How does a binder grip a surface made largely of polar side chains, acidic groups and exposed backbone? Water already serves such groups well, so a binder must replace it with well-placed hydrogen bonds and complementary charges. That is the problem at this site on a RepB family plasmid replication initiator protein from Gammaproteobacteria, and the binder here is a nanobody. Nothing has been tested in the laboratory: every structure and every effect on binding is a computed prediction.

The target sequence: MFNEHLPPLLYQLKQFIKYNLEHVKSFKNKYSMRVYEWLLKELTQRKTNKANVKISIDDFKFMLMLENNYHEYKLLNHWVLKPIAKDLNTYSNMNISIEKYGRPADSLVFQCELENQ

The starting nanobody: QVQLVESGGGLVQAGGSLRLSCAASGRTKDIIRMGWFRQAPGKEREFVAAIKWKIGSTYYADSVKGRFTISRDNAKNTVYLQMNSLKPEDTAVYYCAATEDATISTDSPSNYNYWGQGTQVTVSS

In this first working design, the binder's CDR2 loop makes most of the contacts. Its Lys52 hydrogen-bonds to the backbone of target Leu88, Asn89, Ser92 and Met94, and forms a salt bridge with target Glu115. Every change below is made in the binder, and each mutant is compared with the working design it comes from.

Does Lys54→Phe/Ile55→Thr/Ala102→Lys tend to improve or spoil binding?

It is predicted to spoil it. Binder Lys54 rests against target Thr90 and Tyr91, and binder Ile55 against target Tyr19, His23, Tyr91 and Ser92. A polar threonine may suit that partly aromatic patch less well, but the mutant has no reliable bound structure, and no single change can be blamed.

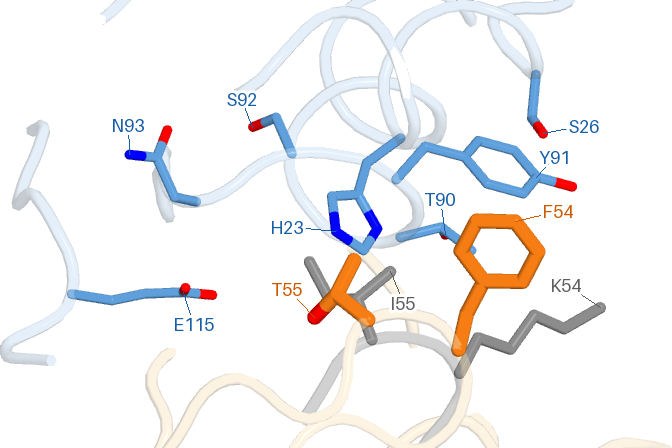
Ile55→Thr and Lys54→Phe near target His23, Thr90 and Tyr91, with old side chains in gray, new ones in orange and target residues in blue. Only one of the repeated predictions is pictured each time, with dashes for its possible hydrogen bonds; the description keeps to bonds found in a majority of the models.

How does Ile32→Lys rate as a change to binding?

Harmful, most likely, by the prediction. Binder Ile32, in CDR1, only grazes target Thr90, and the lysine mutant cannot be placed with confidence. So faint a contact does little to explain the loss.

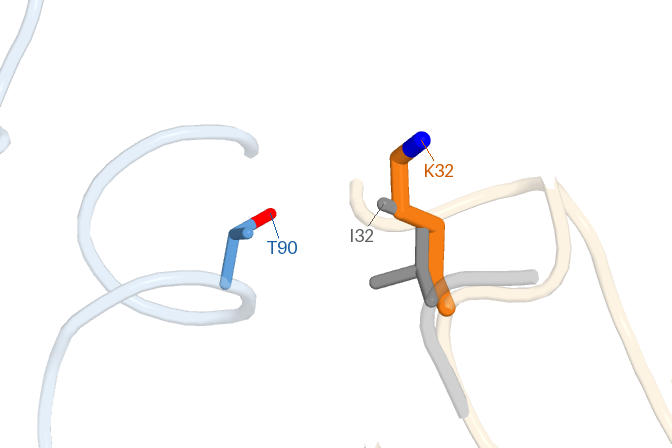
Ile32→Lys beside target Thr90.

Does Ile55→Val/Tyr59→Lys/Thr106→Arg reduce the binder's hold on the target?

No, the predicted hold becomes far firmer. Binder Lys59 replaces tyrosine's hydrogen bond to target Glu113 with a salt bridge, while the smaller Val55 keeps only target Tyr91. In CDR3, Arg106 gives up threonine's hydrogen bond to target Asn95 and finds no lasting partner. Elsewhere, binder Arg33 gains a salt bridge to target Glu115. Added positive charge near these glutamates plausibly helps, though the changes are not separated. This becomes the working design.

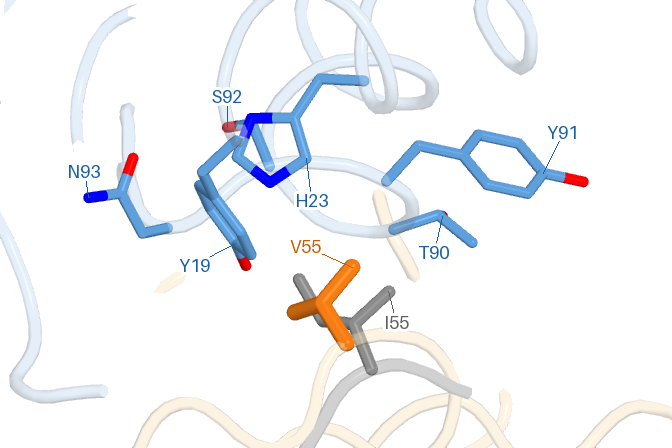
Ile55→Val among target Tyr19, His23, Tyr91 and Ser92.

Arg33→Trp/Lys54→Val/Thr58→Val/Ala102→Pro: gain, loss or wash?

A large predicted loss. Tryptophan cannot reproduce the salt bridge from binder Arg33 to target Glu115. The other changes alter residues that touch target Tyr91, Asn116, Lys86 and Asn89, and with no dependable complex to inspect, any of them might contribute.

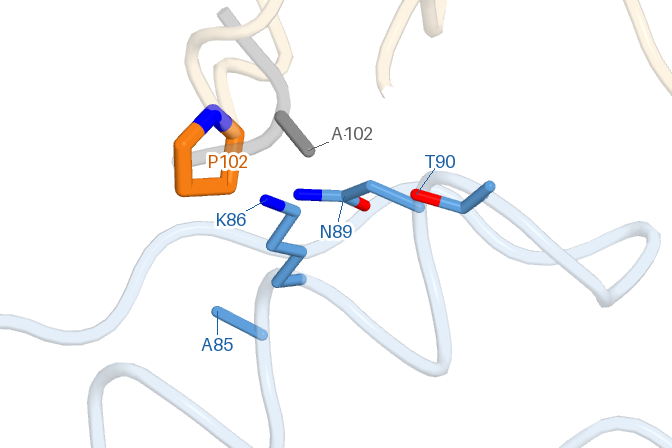
Ala102→Pro near target Ala85, Lys86, Asn89 and Thr90.

Is binding improved or spoiled by Lys59→Tyr/Ala102→Pro/Ile104→Tyr/Ser105→Thr?

It is computed to be spoiled. Binder position 59 loses its salt bridge to target Glu113, and position 105 its hydrogen bonds to target Ile96 and Ser97, while Pro102 keeps alanine's contacts. Yet the new Tyr104 lies along target Asn95 to Ser97 and hydrogen-bonds to Glu113, and binder Arg106 pairs with target Glu113 and Glu115. New contacts evidently need not add up to a better design.

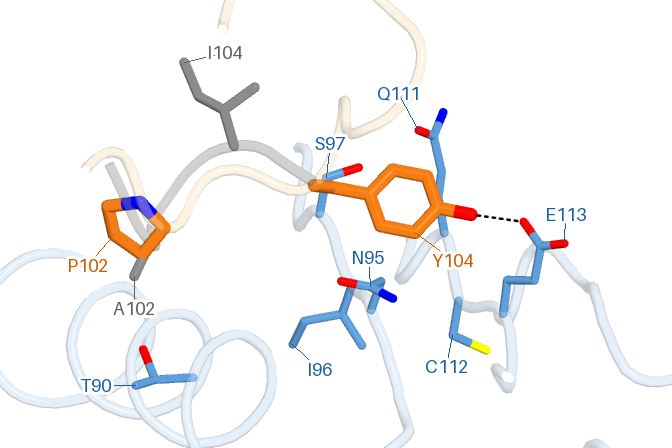
Ala102→Pro and Ile104→Tyr with target Thr90, Asn95, Ile96, Ser97 and Glu113.

How would you rate Arg33→Tyr/Ser57→Gln/Ser105→Ile?

Very harmful to modelled binding, with no convincing placement on the target. Binder Arg33 and Ser57 both engage target Glu115, and binder Ser105 hydrogen-bonds to target Ile96 and Ser97. Removing the charge and swapping small hydroxyl side chains for bulkier ones probably disrupts this polar network.

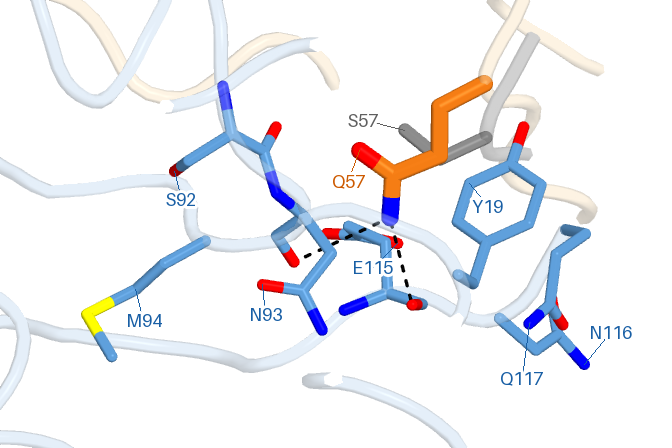
Ser57→Gln near target Asn93, Glu115 and Asn116.

Does Lys52→Tyr/Lys54→Leu/Thr58→Glu/Lys59→Asp loosen the hold?

Yes, the predicted hold is greatly reduced, and the bound arrangement is uncertain. Tyrosine lacks the ammonium group with which binder Lys52 can bond to several target backbone oxygens. Acidic residues at binder positions 58 and 59 may also repel target Glu113 and Glu115.

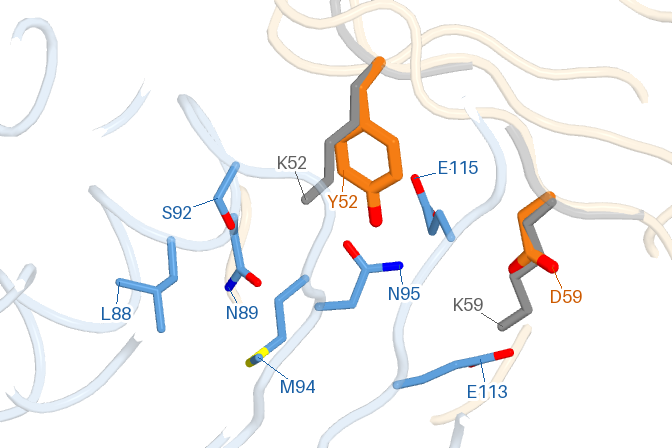
Lys52→Tyr and Lys59→Asp laid onto the working design's pose, with target Leu88, Asn89, Ser92, Met94, Glu113 and Glu115.

A quick check on Arg33→Ser: gain, loss or wash?

A large computed loss. Serine at this CDR1 position is short and neutral, and the salt bridge to target Glu115 disappears. Binder Lys59 also stops nestling against target Glu113 and Glu115. Binder Arg106 picks up a bridge to that same Glu115 without rescuing the design, which suggests that the placement of the charge matters.

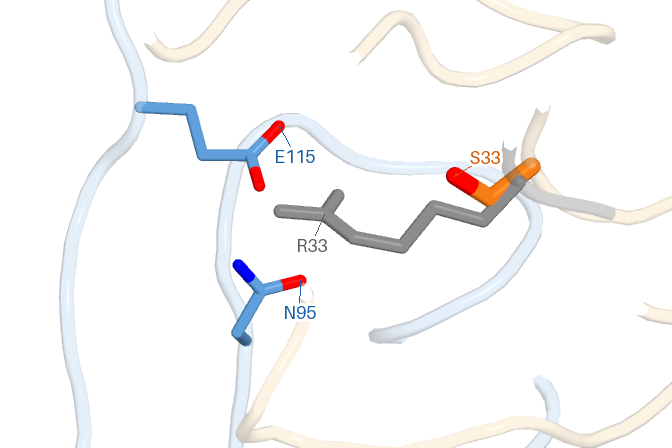
Arg33→Ser beside target Asn95 and Glu115.

Would Arg33→Ile/Val55→Asp/Ala102→Pro/Ser105→Thr tend to improve binding or spoil it?

It is expected to spoil it badly. No trustworthy complex emerges, but losing binder Arg33 is already costly when serine replaces it. Aspartate also puts a charge where valine lay against target Tyr91, a likely further penalty.

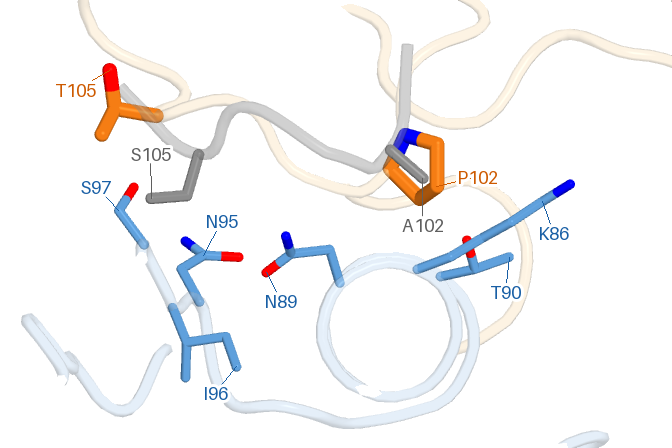
Ala102→Pro and Ser105→Thr laid onto the working design's pose, near target Lys86, Asn89, Ile96 and Ser97.

What is the verdict on Arg33→Asn/Lys54→Val/Val55→Leu/Ser57→Gly?

Most likely very harmful, as the prediction finds no settled way to bind. Asparagine is polar but lacks arginine's charge and reach, and glycine has no hydroxyl, so target Glu115 stands to lose its bonds to binder positions 33 and 57. The changes facing target Tyr91 cannot be judged separately.

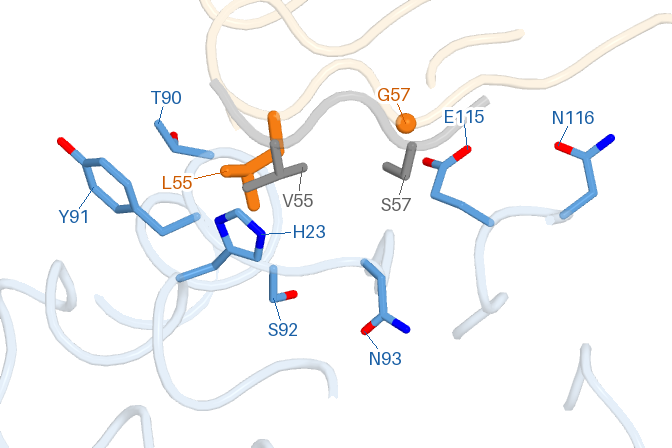
Val55→Leu and Ser57→Gly near target His23, Tyr91, Asn93 and Glu115.

Is the hold reduced by Lys52→Arg/Ile104→Leu/Ser105→Tyr?

Yes, the modelled hold is much weaker, and the mutant's position is unresolved. Arginine keeps the charge of binder Lys52, but its broad, flat tip may not fit the same target backbone oxygens. Tyrosine might equally crowd target Ile96 and Ser97, where binder Ser105 bonds.

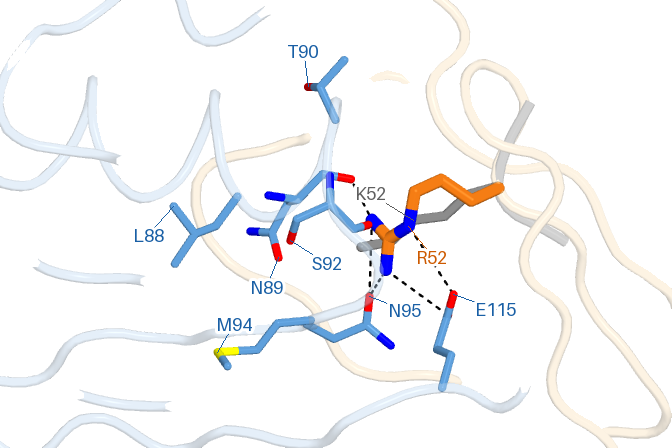
Lys52→Arg among target Leu88, Asn89, Ser92 and Met94.

Is Val55→Thr/Thr58→Ser/Ser105→Asp a gain, a loss or a wash?

A heavy loss in predicted binding, without a credible bound structure. Threonine adds polarity against target Tyr91, and aspartate adds negative charge near an acidic surface. Binder Thr58 bonds to target Asn116 through its backbone, which serine could also do, so that contact offers no explanation.

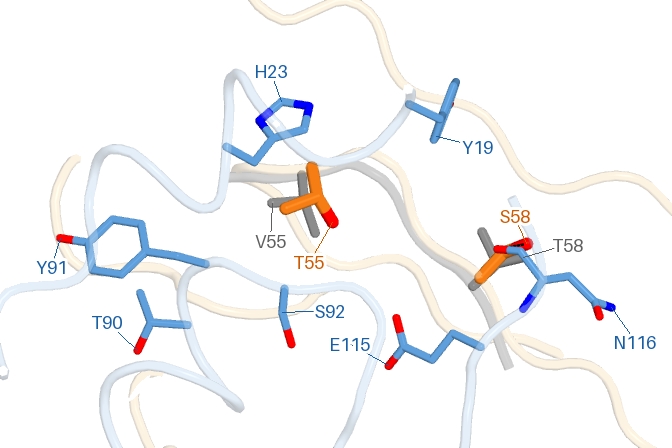
Val55→Thr and Thr58→Ser near target His23, Tyr91, Glu115 and Asn116.

Does Lys52→Gly/Ala102→Asp/Thr103→Val help binding or spoil it?

It is predicted to spoil it severely. Glycine removes the whole side chain linking binder position 52 to the target backbone, a plausible cause. The changes in CDR3, next to target Lys86 and Asn89, may add to the damage, but the complex is too uncertain to tell.

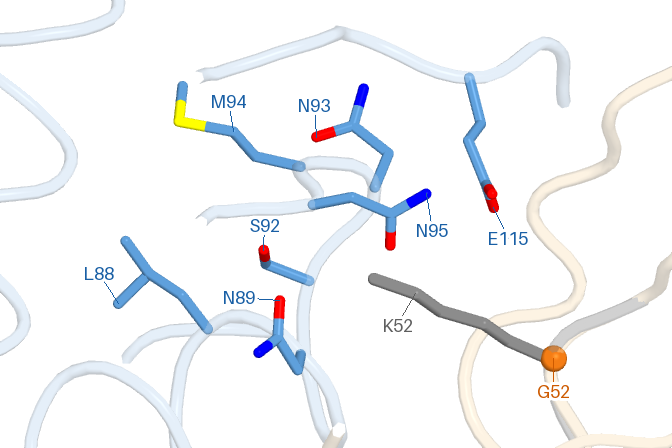
Lys52→Gly laid onto the working design's pose, with target Leu88, Asn89, Ser92 and Met94.

How should Lys54→Gln/Val55→Leu/Thr58→Arg be rated?

Very harmful to computed binding. Binder Lys54 and Val55 lean on target Tyr91, and binder Thr58 pairs backbone to backbone with target Asn116. The replacements could in principle do the same, so the contacts do not explain why this mutant finds no clear seat.

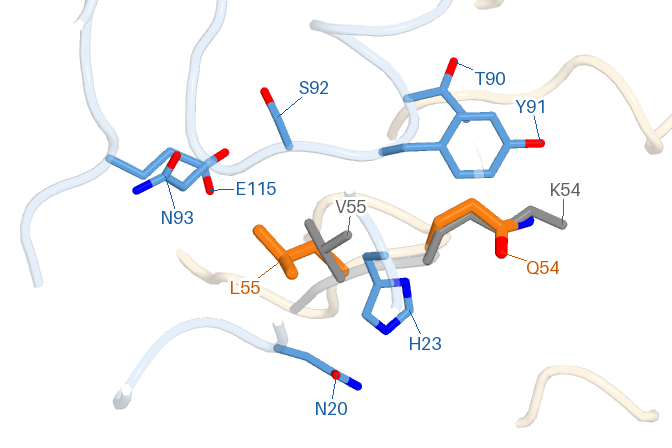
Val55→Leu and Lys54→Gln near target His23, Thr90, Tyr91 and Ser92.

Does Ile104→Tyr weaken the hold on the target?

No, the predicted hold becomes firmer. Isoleucine at this CDR3 position only brushes target Asn89, whereas tyrosine lies against target Asn95 and Ile96 and hydrogen-bonds to Glu113. A flat ring with a polar tip seems to suit these strands, enough to outweigh binder Ser105 losing its contacts there. This becomes the working design.

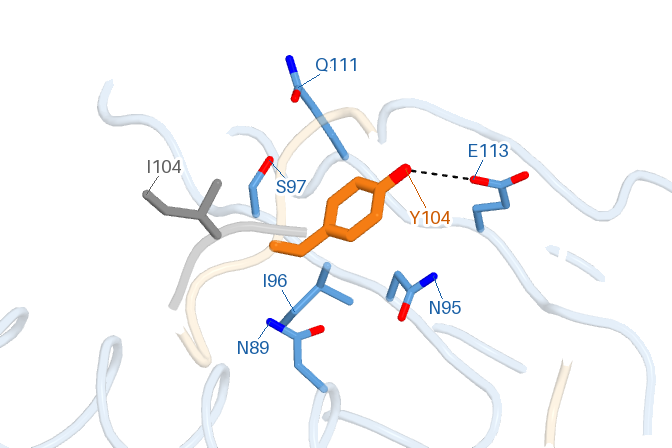
Ile104→Tyr with target Asn89, Asn95, Ile96 and Glu113.

Ile31→Val/Ile32→Val/Lys59→Tyr/Ser105→Thr: gain, loss or wash?

A predicted gain, though the changed residues do not explain it. Binder Val31 and Thr105 have no stable target contact, Val32 still meets target Thr90, and Tyr59 gives up the salt bridge to target Glu113. The benefit may be indirect, since binder Arg33 and the backbones of binder Thr103 and Tyr104 gain hydrogen bonds to target Asn95. All these changes enter the working design.

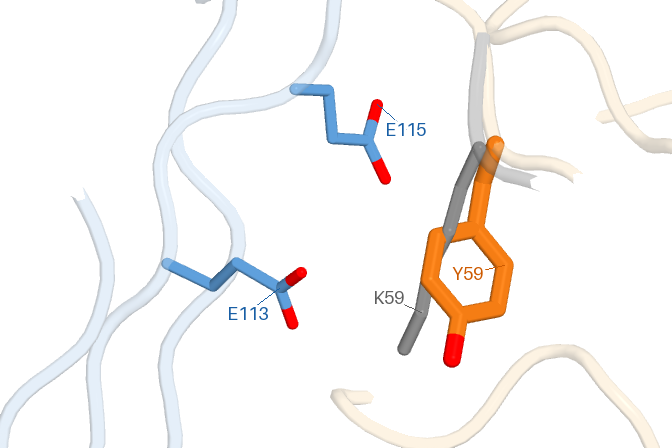
Lys59→Tyr beside target Glu113 and Glu115.

Does binding tend to improve or suffer with Ser57→Gly/Tyr59→Lys/Tyr104→Lys/Arg106→Ile?

It is expected to suffer greatly. In the working design, Tyr104 spreads over the target's strands and Arg106 bridges to target Glu113 and Glu115, but their replacements hardly reach the target. The bonds from binder positions 33 and 57 to target Glu115 also vanish. Restoring the salt bridge from binder Lys59 to target Glu113 does not compensate.

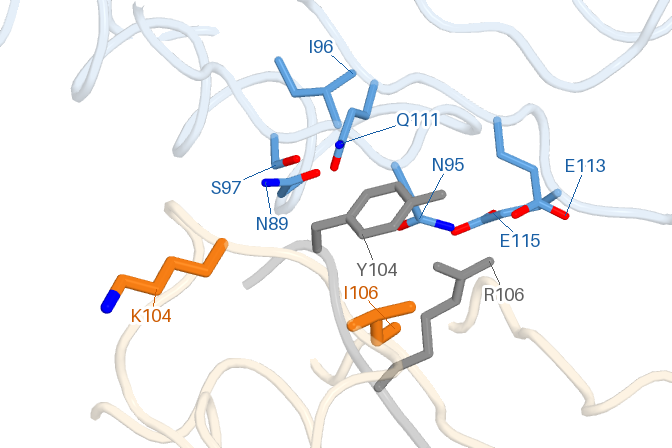
Tyr104→Lys and Arg106→Ile near target Asn89, Asn95, Glu113 and Glu115.

How does Ser57→Asn/Tyr59→Asn/Tyr104→Phe rate?

Very harmful, most likely, according to the prediction. Binder Asn57 bonds to the backbone of target Asn116 instead of to Glu115, and binder Asn59 remains marginal. Binder Phe104 only skims the surface that tyrosine covered, and the CDR3 backbone bonds to target Asn95 are lost. Tyrosine's hydroxyl may help seat the loop, although that change is not isolated. The working design stays as it is.

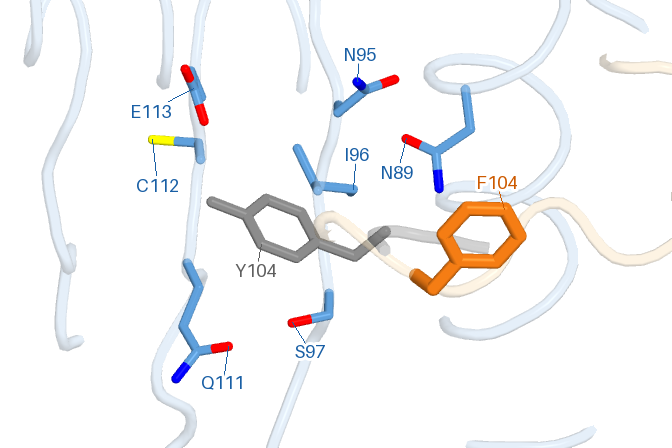
Tyr104→Phe with target Asn95, Ile96, Ser97, Gln111 and Cys112.

The best design overall carries Ile31→Val/Ile32→Val/Ile55→Val/Ile104→Tyr/Ser105→Thr/Thr106→Arg, with position 59 back at its original tyrosine. It is predicted to bind far better than the start, with a confidently modelled interface.

Its sequence: QVQLVESGGGLVQAGGSLRLSCAASGRTKDVVRMGWFRQAPGKEREFVAAIKWKVGSTYYADSVKGRFTISRDNAKNTVYLQMNSLKPEDTAVYYCAATEDATYTRDSPSNYNYWGQGTQVTVSS

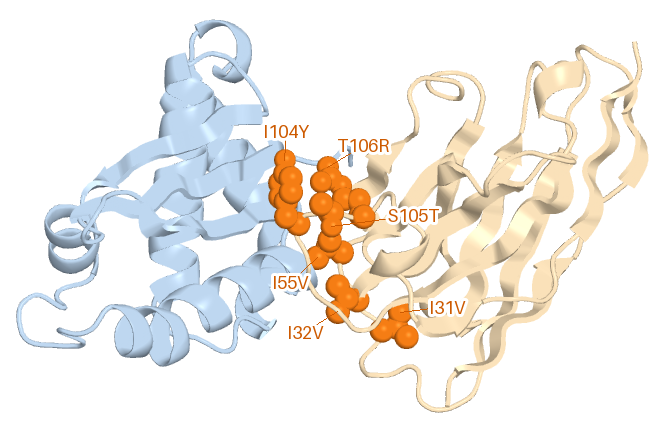
The whole final complex, with the target in pale blue, the binder in pale orange and side chains that differ from the start as orange spheres.

What, then, does this target want from a binder?

The predictions favor well-placed positive charge: binder Lys52 reaching the backbone of target Leu88, Asn89, Ser92 and Met94, binder Arg33 pairing with target Glu115, and binder Arg106 facing target Glu113 and Glu115. They also favor tyrosine at binder position 104, lying across the target's strands while the CDR3 backbone bonds to target Asn95. The evidence is cleanest for Arg33 and Tyr104, each tested by a lone change. Around these, the favored binder has compact residues: Val32 against target Thr90, Val55 against target Tyr91, Ser57 bonding to target Glu115 and Ala102 against target Lys86. A salt bridge from binder position 59 appears dispensable.

The predictions argue against removing the binder's Arg33 or placing lysine at position 32. Less certainly, because these changes come with others, they also argue against replacing its Lys52, Lys54 or Ser57, putting a polar residue at 55 or proline at 102, and adding acidic side chains to the loops that face this site.